Client: A phenylalanine sits on a loop of my target, gas vesicle protein F1 from Halobacterium salinarum, facing two helices of an 85-residue minibinder.

The target sequence: MTENLYTYGIIEQEDLELDVEGVAGAEQVYTVDYKTLSAVVSDIDTTDPERTDEDVEAHNNVLQEVLKHEEERTVVPMSFGMAFKSARTLKGVLRGARRALRSTLNDIEGTVELGVKILGPGDDTVPREEIQENVTDQLADLSINETENDLFTDRLIINKSYLVDFEKRDAFDSAIDDVEAEYDELTIQYTGPWPPYNFVDIHIGAEQQQGGR

The starting binder: GNRERIARVRRLLERLMEAEDPAEVRRLFQQIFDTLAEMPSPGKDSAGINYHIAVSSLMALRASGKGQPERARYIRENVLPYIRN

Backbone model:
């Protein structure tokens, strides 16, 4: 009997078995090893799972459980929908992506993603550029990397994702508190932690099977 | 809350699906994006994925400059399914 494997993410090789609710009603999440890597997977009846609200939530909840289970760990998150016909097929995909996955795990070691969004009135009643510079200066030394997200409206003053070492989280939290106190007329939205979705660029299977799609 | 903001975005989208005056189209896009920006950037749960898809699709529509009836069809097919309670 051949079970398809739904893949949530990649971690350092480790034997994990979690009794959590996964995609498509899975009740157990476990690991499939390839050399120094483990894929976090669950059984699924298809290689083309439907994108439903419940299953997207299950995917993200599993990654959150893996991120924090017993100890903090580095997790390379996969996009929703990565399912493979067998462990043999999955290991073949891991073999093809091994160098990229290893490099990504090293780059994000011991980090989480945090989100910061600051909104103003959308006009010239606040010094937009001064606020952007001041907040950026306060946060830049507290993160390893940052990504600018779209400022799709004039009300968005800051819309950034930050890659933050676990050791710097308390300092980052305090810096956000200081920003909130300084700009009590603005709306600051501070979110996370998440696996570093915005700091990885790996598409298992897509890179090996689809090429330039 | 966000329920009220979702309802507002849906009403604005319905107006955008019917609008033909370029100035009204620009005002509606701005009101929609402002309302979306006010919603918390959610985590990676289902609401967060829908939010990202809706914002990205709307940005592509604005950049395309599509007129009617193509704008209404695009919104119905690519935006409205992702703006929900």

Consultant: That is target Phe152, met by binder Phe33 and Ala37 from helix 2 and Val55 and Met59 from helix 3. The binder loop joining those helices reaches target Lys117, Asn60, Trp194 and Tyr197. All structures and binding effects here are computed, not measured in a laboratory.

Client: The first step puts threonine in place of binder Met39, tryptophan in place of Ser41 and glutamate in place of Ile53. Met39's backbone hydrogen-bonds to target Lys117, Ser41 grazes it, and Ile53 has no steady partner. How does recognition change?

Consultant: Predicted recognition worsens. Thr39 keeps the backbone bond, while Trp41 and Glu53 find no lasting contact. Tryptophan may be too bulky here, but its effect isn't isolated.

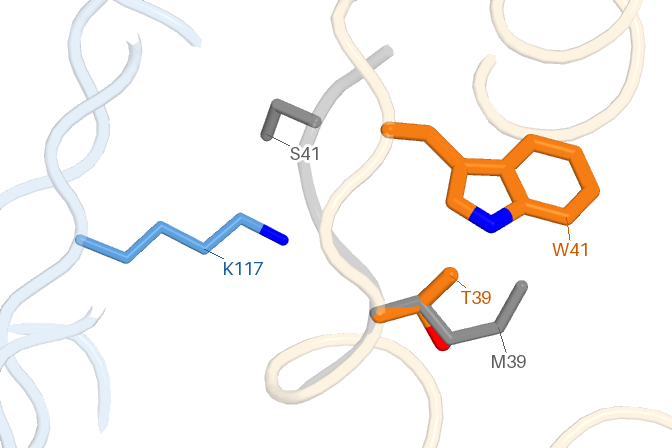
Threonine in place of Met39 and tryptophan in place of Ser41 near target Lys117, with old side chains gray, new ones orange and target residues blue. Dashes in these pictures mark polar contacts in a single prediction; the text follows the consensus of the predictions, so the two can differ.

Client: True or false: asparagine in place of Ser41, alone, impairs recognition?

Consultant: False; modelled recognition stays steady. Asn41 hydrogen-bonds to target Lys117 and Asn159, so a modest polar group seems to fit without adding much. The start remains the current lead.

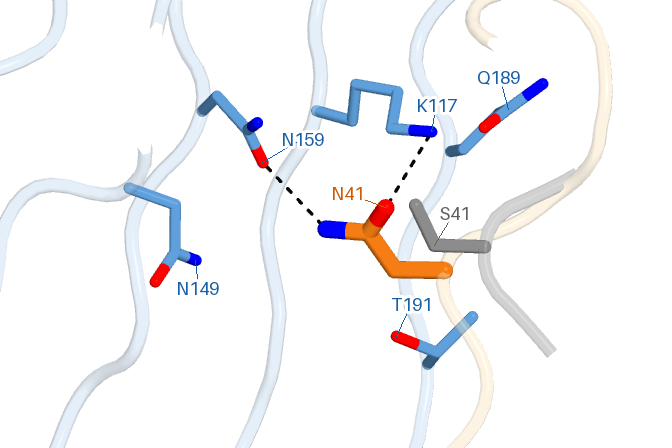
Asparagine in place of Ser41, with target Lys117, Asn159 and Gln189.

Client: Binder Asp34 contacts target Thr153 and Arg155, Ser46 meets target Asp53, and Val55 rests on Phe152. Weaker or stronger with leucine in place of Asp34, histidine in place of Ser46 and tryptophan in place of Val55?

Consultant: Far weaker, by prediction. No reliable bound arrangement emerges, so contacts cannot identify the cause.

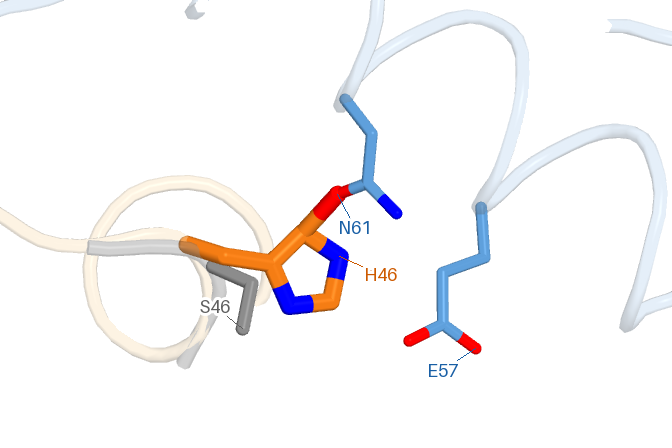
Histidine in place of Ser46, with target Glu57 and Asn61.

Client: Binder Pro40 brushes target Lys117 and Gln189. Is tyrosine in place of Pro40 favourable, together with glutamate in place of Val55?

Consultant: No, it is predicted to be unfavourable. Tyr40 reaches target Thr191 and Trp194, but the binder shifts, and its Phe33 and Met59 leave Phe152. A charge beside that ring may disturb the nonpolar cluster.

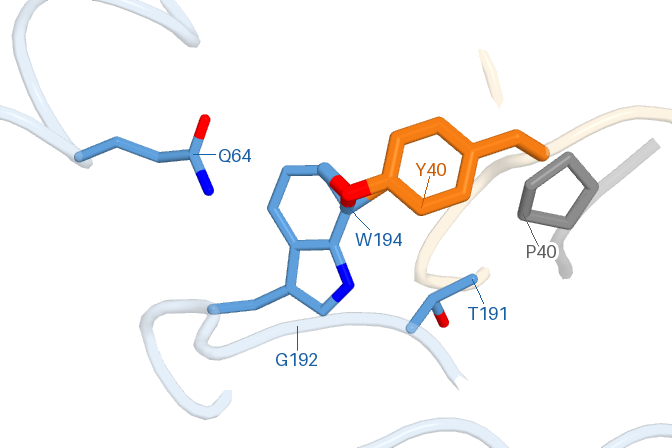
Tyrosine in place of Pro40, with target Thr191 and Trp194.

Client: What happens to affinity with isoleucine in place of Thr35, glutamate in place of Asp45 and serine in place of Arg62? Thr35 has no steady contact, Asp45 lies near the like-charged target Glu57, and Arg62 skims Phe152.

Consultant: Computed affinity falls sharply. The binder's placement becomes too uncertain to explain why.

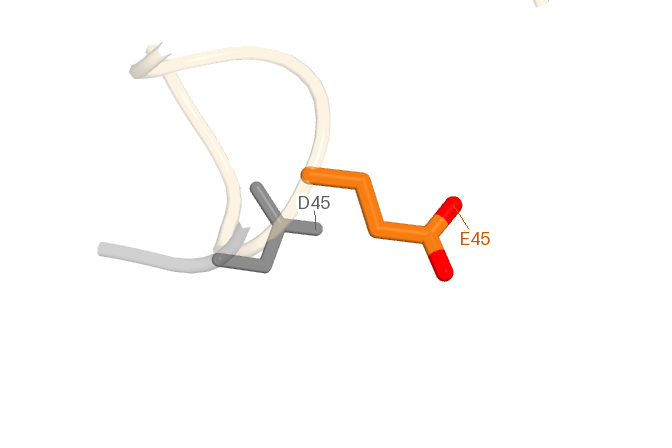
Glutamate in place of Asp45, with no target residue near enough to draw.

Client: Next come leucine in place of Phe33, proline in place of Gly43 and serine in place of Asn50. Phe33 lies against Phe152; Gly43 and Asn50 just reach target Trp194 and Asp53, respectively. Does this favour binding or disfavour it?

Consultant: Neither, the prediction suggests. Leu33 still meets Phe152, and Pro43 nestles against target Glu113, Trp194 and Tyr197. Gains and costs may cancel.

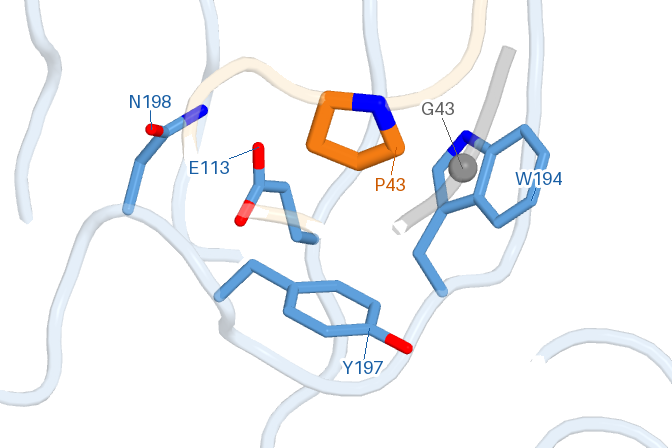
Proline in place of Gly43, with target Glu113, Trp194 and Tyr197.

Client: Binder Lys44 lies across target Trp194 and Tyr197, its backbone bonded to Asn60. How does leucine in place of Lys44 alter recognition?

Consultant: Modelled recognition worsens. Leucine keeps both rings and adds target Leu63 and Pro195, but the binder shifts and its Ala37 loses a backbone bond to Lys117. Better local packing may come at the expense of overall fit.

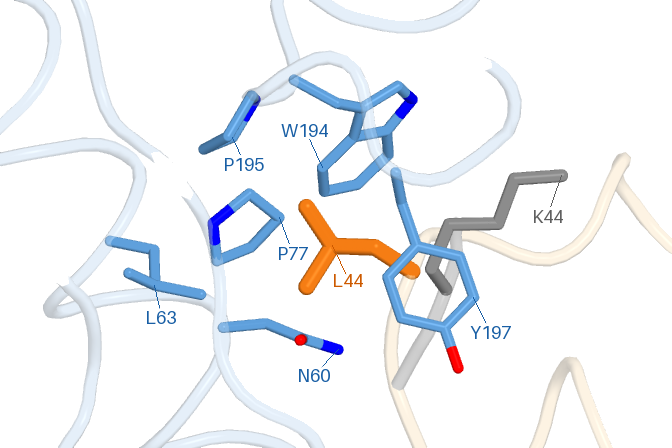
Leucine in place of Lys44, with target Leu63, Trp194, Pro195 and Tyr197.

Client: Ile49, on binder helix 3, lightly touches target Arg51 and Val56. True or false: glutamate in place of Ile49 impairs recognition?

Consultant: False; predicted recognition improves slightly. Glu49 forms a salt bridge with target Arg51, and pairing those opposite charges probably helps. This becomes the current lead.

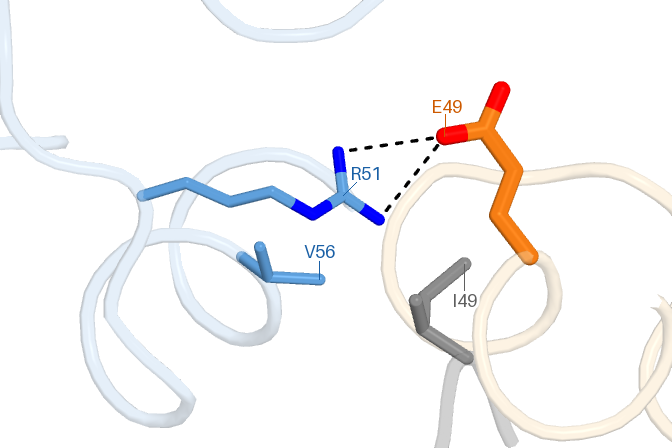
Glutamate in place of Ile49, with target Arg51 and Val56.

Client: Binder Ser41 now hydrogen-bonds to Lys117, and Ala47 sits against target Val56 and Asn60. Weaker or stronger with leucine in place of Ser41 and histidine in place of Ala47?

Consultant: Much weaker, as computed. Leu41 loses the bond, His47 retains only Val56, and binder Glu38 loses its salt bridge to target Arg155. These loop positions may have little room for bulk.

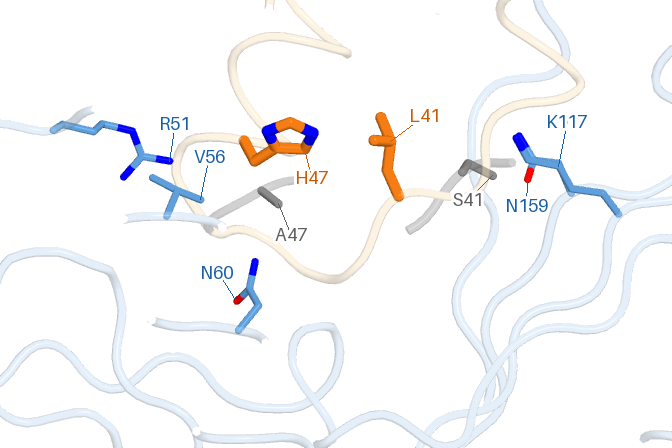
Histidine in place of Ala47 and leucine in place of Ser41, with target Val56, Asn60 and Lys117.

Client: Binder Phe33 meets Phe152, Asp45 contacts Asn60 and Tyr197, and Asn50 grazes target Arg51 and Asp53. Are leucine in place of Phe33, proline in place of Asp45 and serine in place of Asn50 favourable?

Consultant: No, the prediction is unfavourable. Pro45 keeps Tyr197 but loses the hydrogen bond to Asn60. The other two substitutions appeared in a neutral step, which casts suspicion on proline without isolating it.

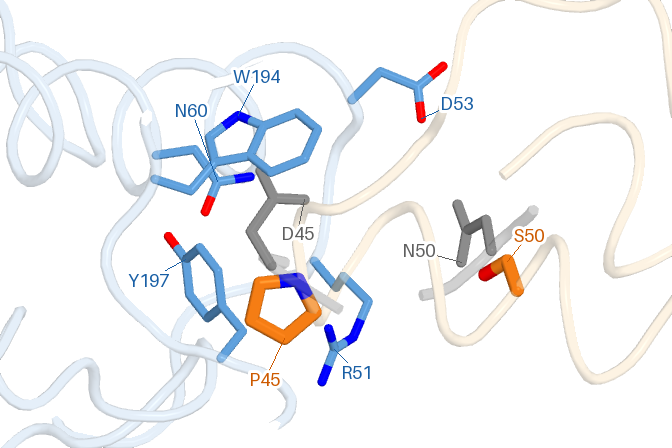
Proline in place of Asp45 and serine in place of Asn50, with target Arg51, Asp53, Asn60 and Tyr197.

Client: What happens to affinity with proline in place of Ala47 and asparagine in place of Gly48? Ala47 touches target Val56 and Asn60; Gly48 has no steady partner.

Consultant: Expected affinity falls. Pro47 meets Asn60 and Tyr197, Asn48 hardly reaches the target, and binder Asp45 lets go of Asn60. The pair may bend this version of the loop unhelpfully.

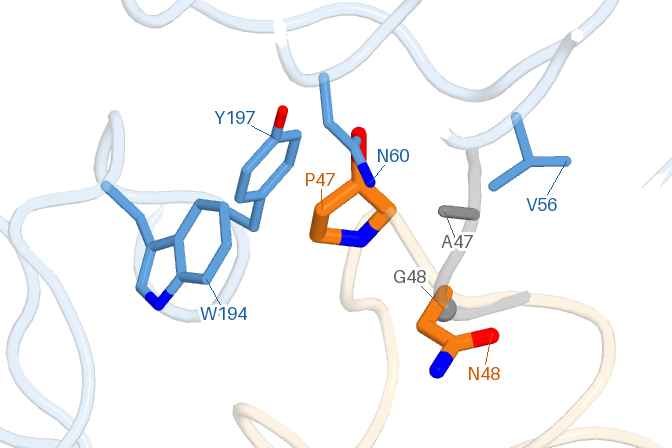
Proline in place of Ala47 and asparagine in place of Gly48, with target Val56, Asn60 and Tyr197.

Client: Binder Lys44 now touches target Asn198, Arg62 bonds to Phe152's backbone, and Glu77 on helix 4 has no stable contact. Do proline in place of Lys44, serine in place of Arg62 and asparagine in place of Glu77 favour binding or disfavour it?

Consultant: Neither, as modelled. Pro44 settles against target Glu113, Trp194 and Tyr197, perhaps offsetting the bond lost at position 62. Asn77 stays uninvolved.

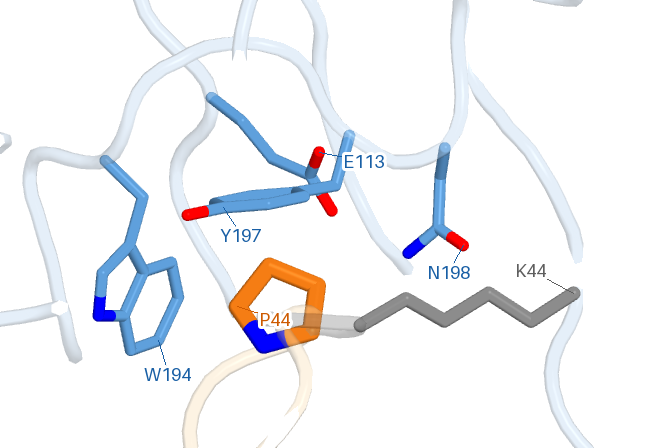
Proline in place of Lys44, with target Glu113, Trp194, Tyr197 and Asn198.

Client: How do proline in place of Gly43 and asparagine in place of Asp45 alter recognition? Gly43 skims target Glu113 and Trp194, while Asp45 bonds to Asn60 and touches Tyr197.

Consultant: Predicted recognition improves greatly, making this the current lead. Pro43 fits against Glu113, Trp194 and Tyr197, while Asn45 brushes Tyr197 and Asn198. Proline may stiffen the loop against the aromatic rings, and asparagine removes a charge near an acidic surface. Pro43 also appeared in a neutral step, so the credit belongs to the pair.

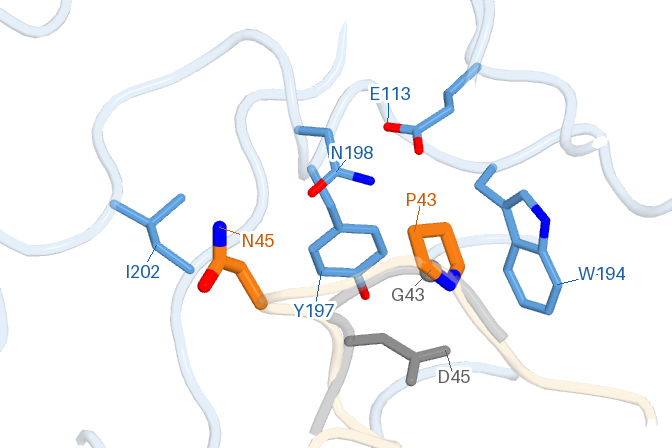
Proline in place of Gly43 and asparagine in place of Asp45, with target Glu113, Trp194, Tyr197 and Asn198.

Client: Binder Ala47 now contacts target Arg51, His59 and Asn60, and binder Tyr51 hydrogen-bonds to Lys117. True or false: tyrosine in place of Ala47 with threonine in place of Tyr51 impairs recognition?

Consultant: True, according to the prediction. Tyr47 meets target Glu57 instead, Thr51 loses the bond, and binder Met59 leaves target Asp150 and Phe152. Tyrosine is plausibly too large for its site, and threonine too short.

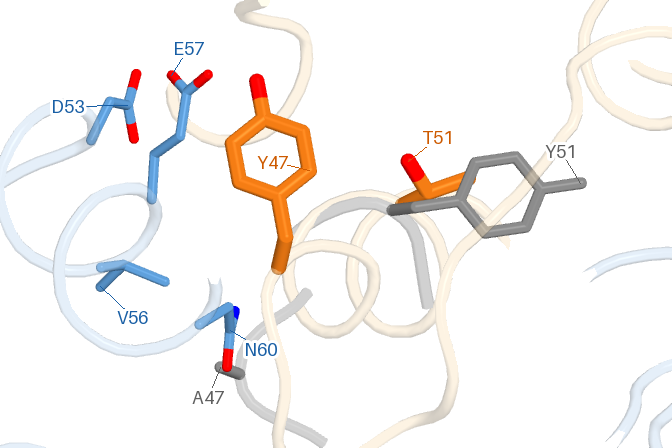
Tyrosine in place of Ala47 and threonine in place of Tyr51, with target Val56, Glu57 and Asn60.

Client: Weaker or stronger with aspartate in place of Lys44, tyrosine in place of Glu49 and arginine in place of Met59? Lys44 now only skirts target Asn149, Asp150, Tyr197 and Asn198, Glu49 grazes target Arg51, and Met59 covers Asp150 and Phe152.

Consultant: Far weaker in the prediction, despite new bonds from Asp44 to Asn149, Tyr49 to Asn60 and Tyr197, and Arg59 to Asp150. Binder Pro42, Pro43 and Ala47 each lose some packing, which may outweigh those additions.

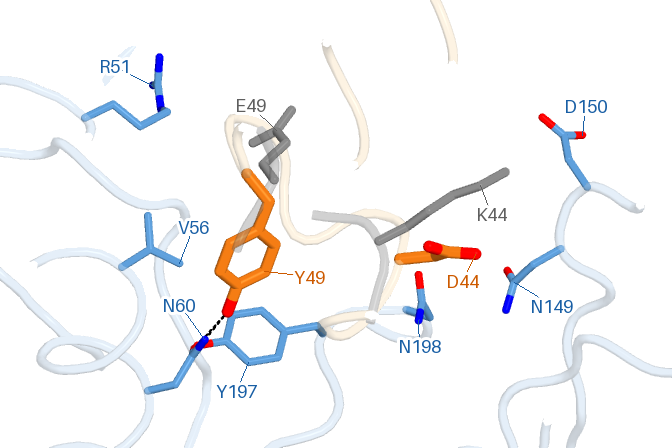
Aspartate in place of Lys44 and tyrosine in place of Glu49, with target Val56, Asn60, Asn149 and Tyr197.

Client: Is tyrosine in place of that same Met59 favourable alone?

Consultant: No, it is computed to be unfavourable. Tyr59 keeps Phe152 but loses Asp150. Flexible methionine probably follows this surface better than a rigid ring does.

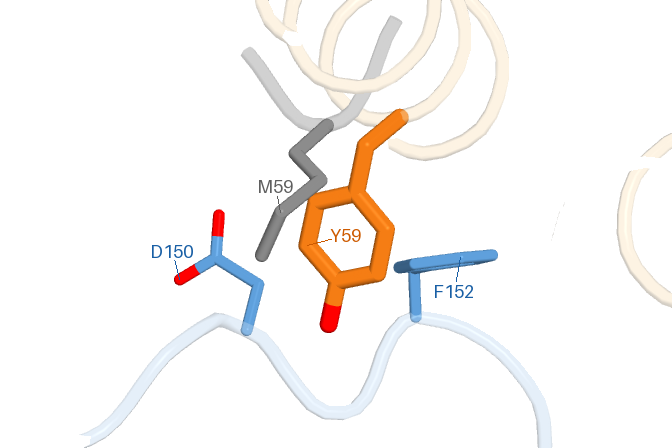
Tyrosine in place of Met59, with target Asp150 and Phe152.

Client: What happens to affinity with threonine in place of the loosely engaged Lys44?

Consultant: Predicted affinity holds steady, and the current lead stands. Thr44 only brushes target Asn149, Tyr197 and Asn198, suggesting that lysine's charge matters little here.

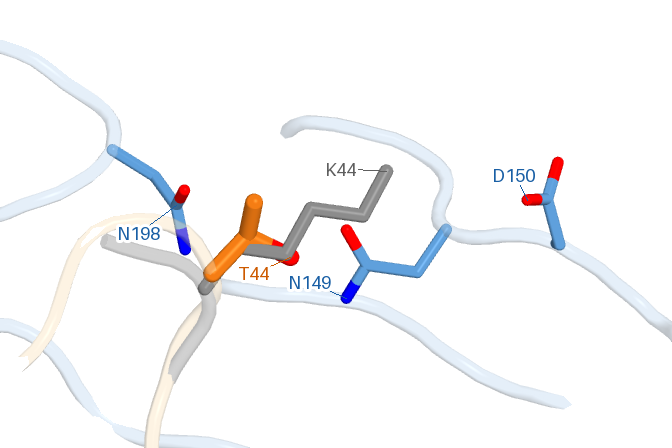
Threonine in place of Lys44, with target Asn149, Asp150 and Asn198.

Client: Take proline in place of Ala47, asparagine in place of Gly48 and proline in place of Glu49. Ala47 meets target Arg51, His59 and Asn60, while Gly48 grazes Val56 and Glu49 grazes Arg51. Does this favour binding or disfavour it?

Consultant: It slightly favours predicted binding and becomes the current lead. Pro47 keeps alanine's contacts and adds Tyr197, Asn48 leans on Val56, and Pro49 hardly touches Arg51. The first two substitutions fared worse earlier, so their value may depend on Pro49, or on Pro43 and Asn45 shaping the loop.

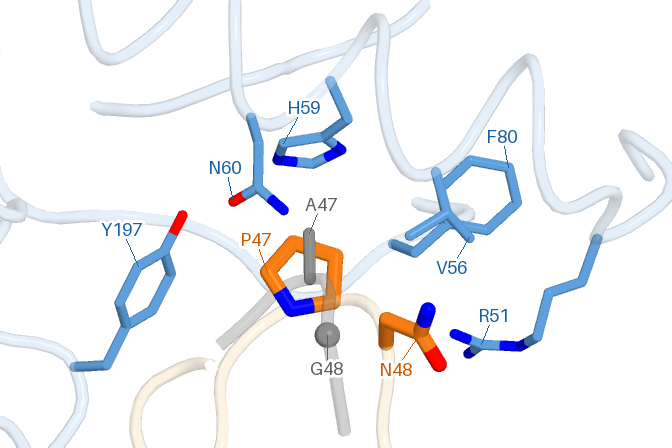
Proline in place of Ala47 and asparagine in place of Gly48, with target Arg51, Val56, His59, Asn60 and Tyr197.

Client: Which design ranks best overall?

Consultant: That last one, carrying Pro43, Asn45, Pro47, Asn48 and Pro49, which displaces the earlier glutamate. It is predicted to bind far better than the start, with a confidently modelled interface.

Its sequence: GNRERIARVRRLLERLMEAEDPAEVRRLFQQIFDTLAEMPSPPKNSPNPNYHIAVSSLMALRASGKGQPERARYIRENVLPYIRN

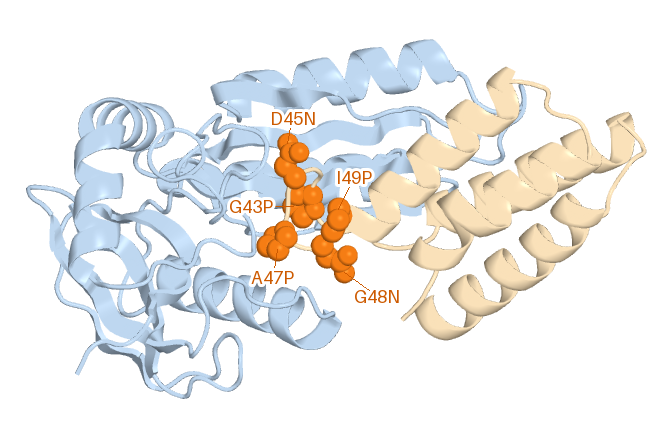
The final complex, with the target pale blue, the binder pale orange and side chains that differ from the start as orange spheres.

Client: What does this target want from a binder?

Consultant: The predictions favour a nonpolar cradle for target Phe152, built from binder Phe33, Ala37, Val55 and a flexible Met59. Polar contacts surround it: binder Asp34 bonds to target Thr153, Glu38 pairs with target Arg155, and Ser41, Tyr51 and the Met39 backbone hold target Lys117. Farther off, binder Arg84 pairs with target Asp53.

In the binder loop, they favour compact, uncharged residues in combination: Pro43 and Asn45 by target Trp194, Tyr197 and Asn198, then Pro47 and Asn48 against the target helix bearing Val56, His59 and Asn60. Binder position 44 tolerates threonine, though leucine fares worse.

They argue against tyrosine at binder position 59 and, less certainly because those substitutions came in groups, against bulk at 41 or 47 and a charge or large ring at 55. Above all, an added contact seems worth little if it disturbs the packing already in place.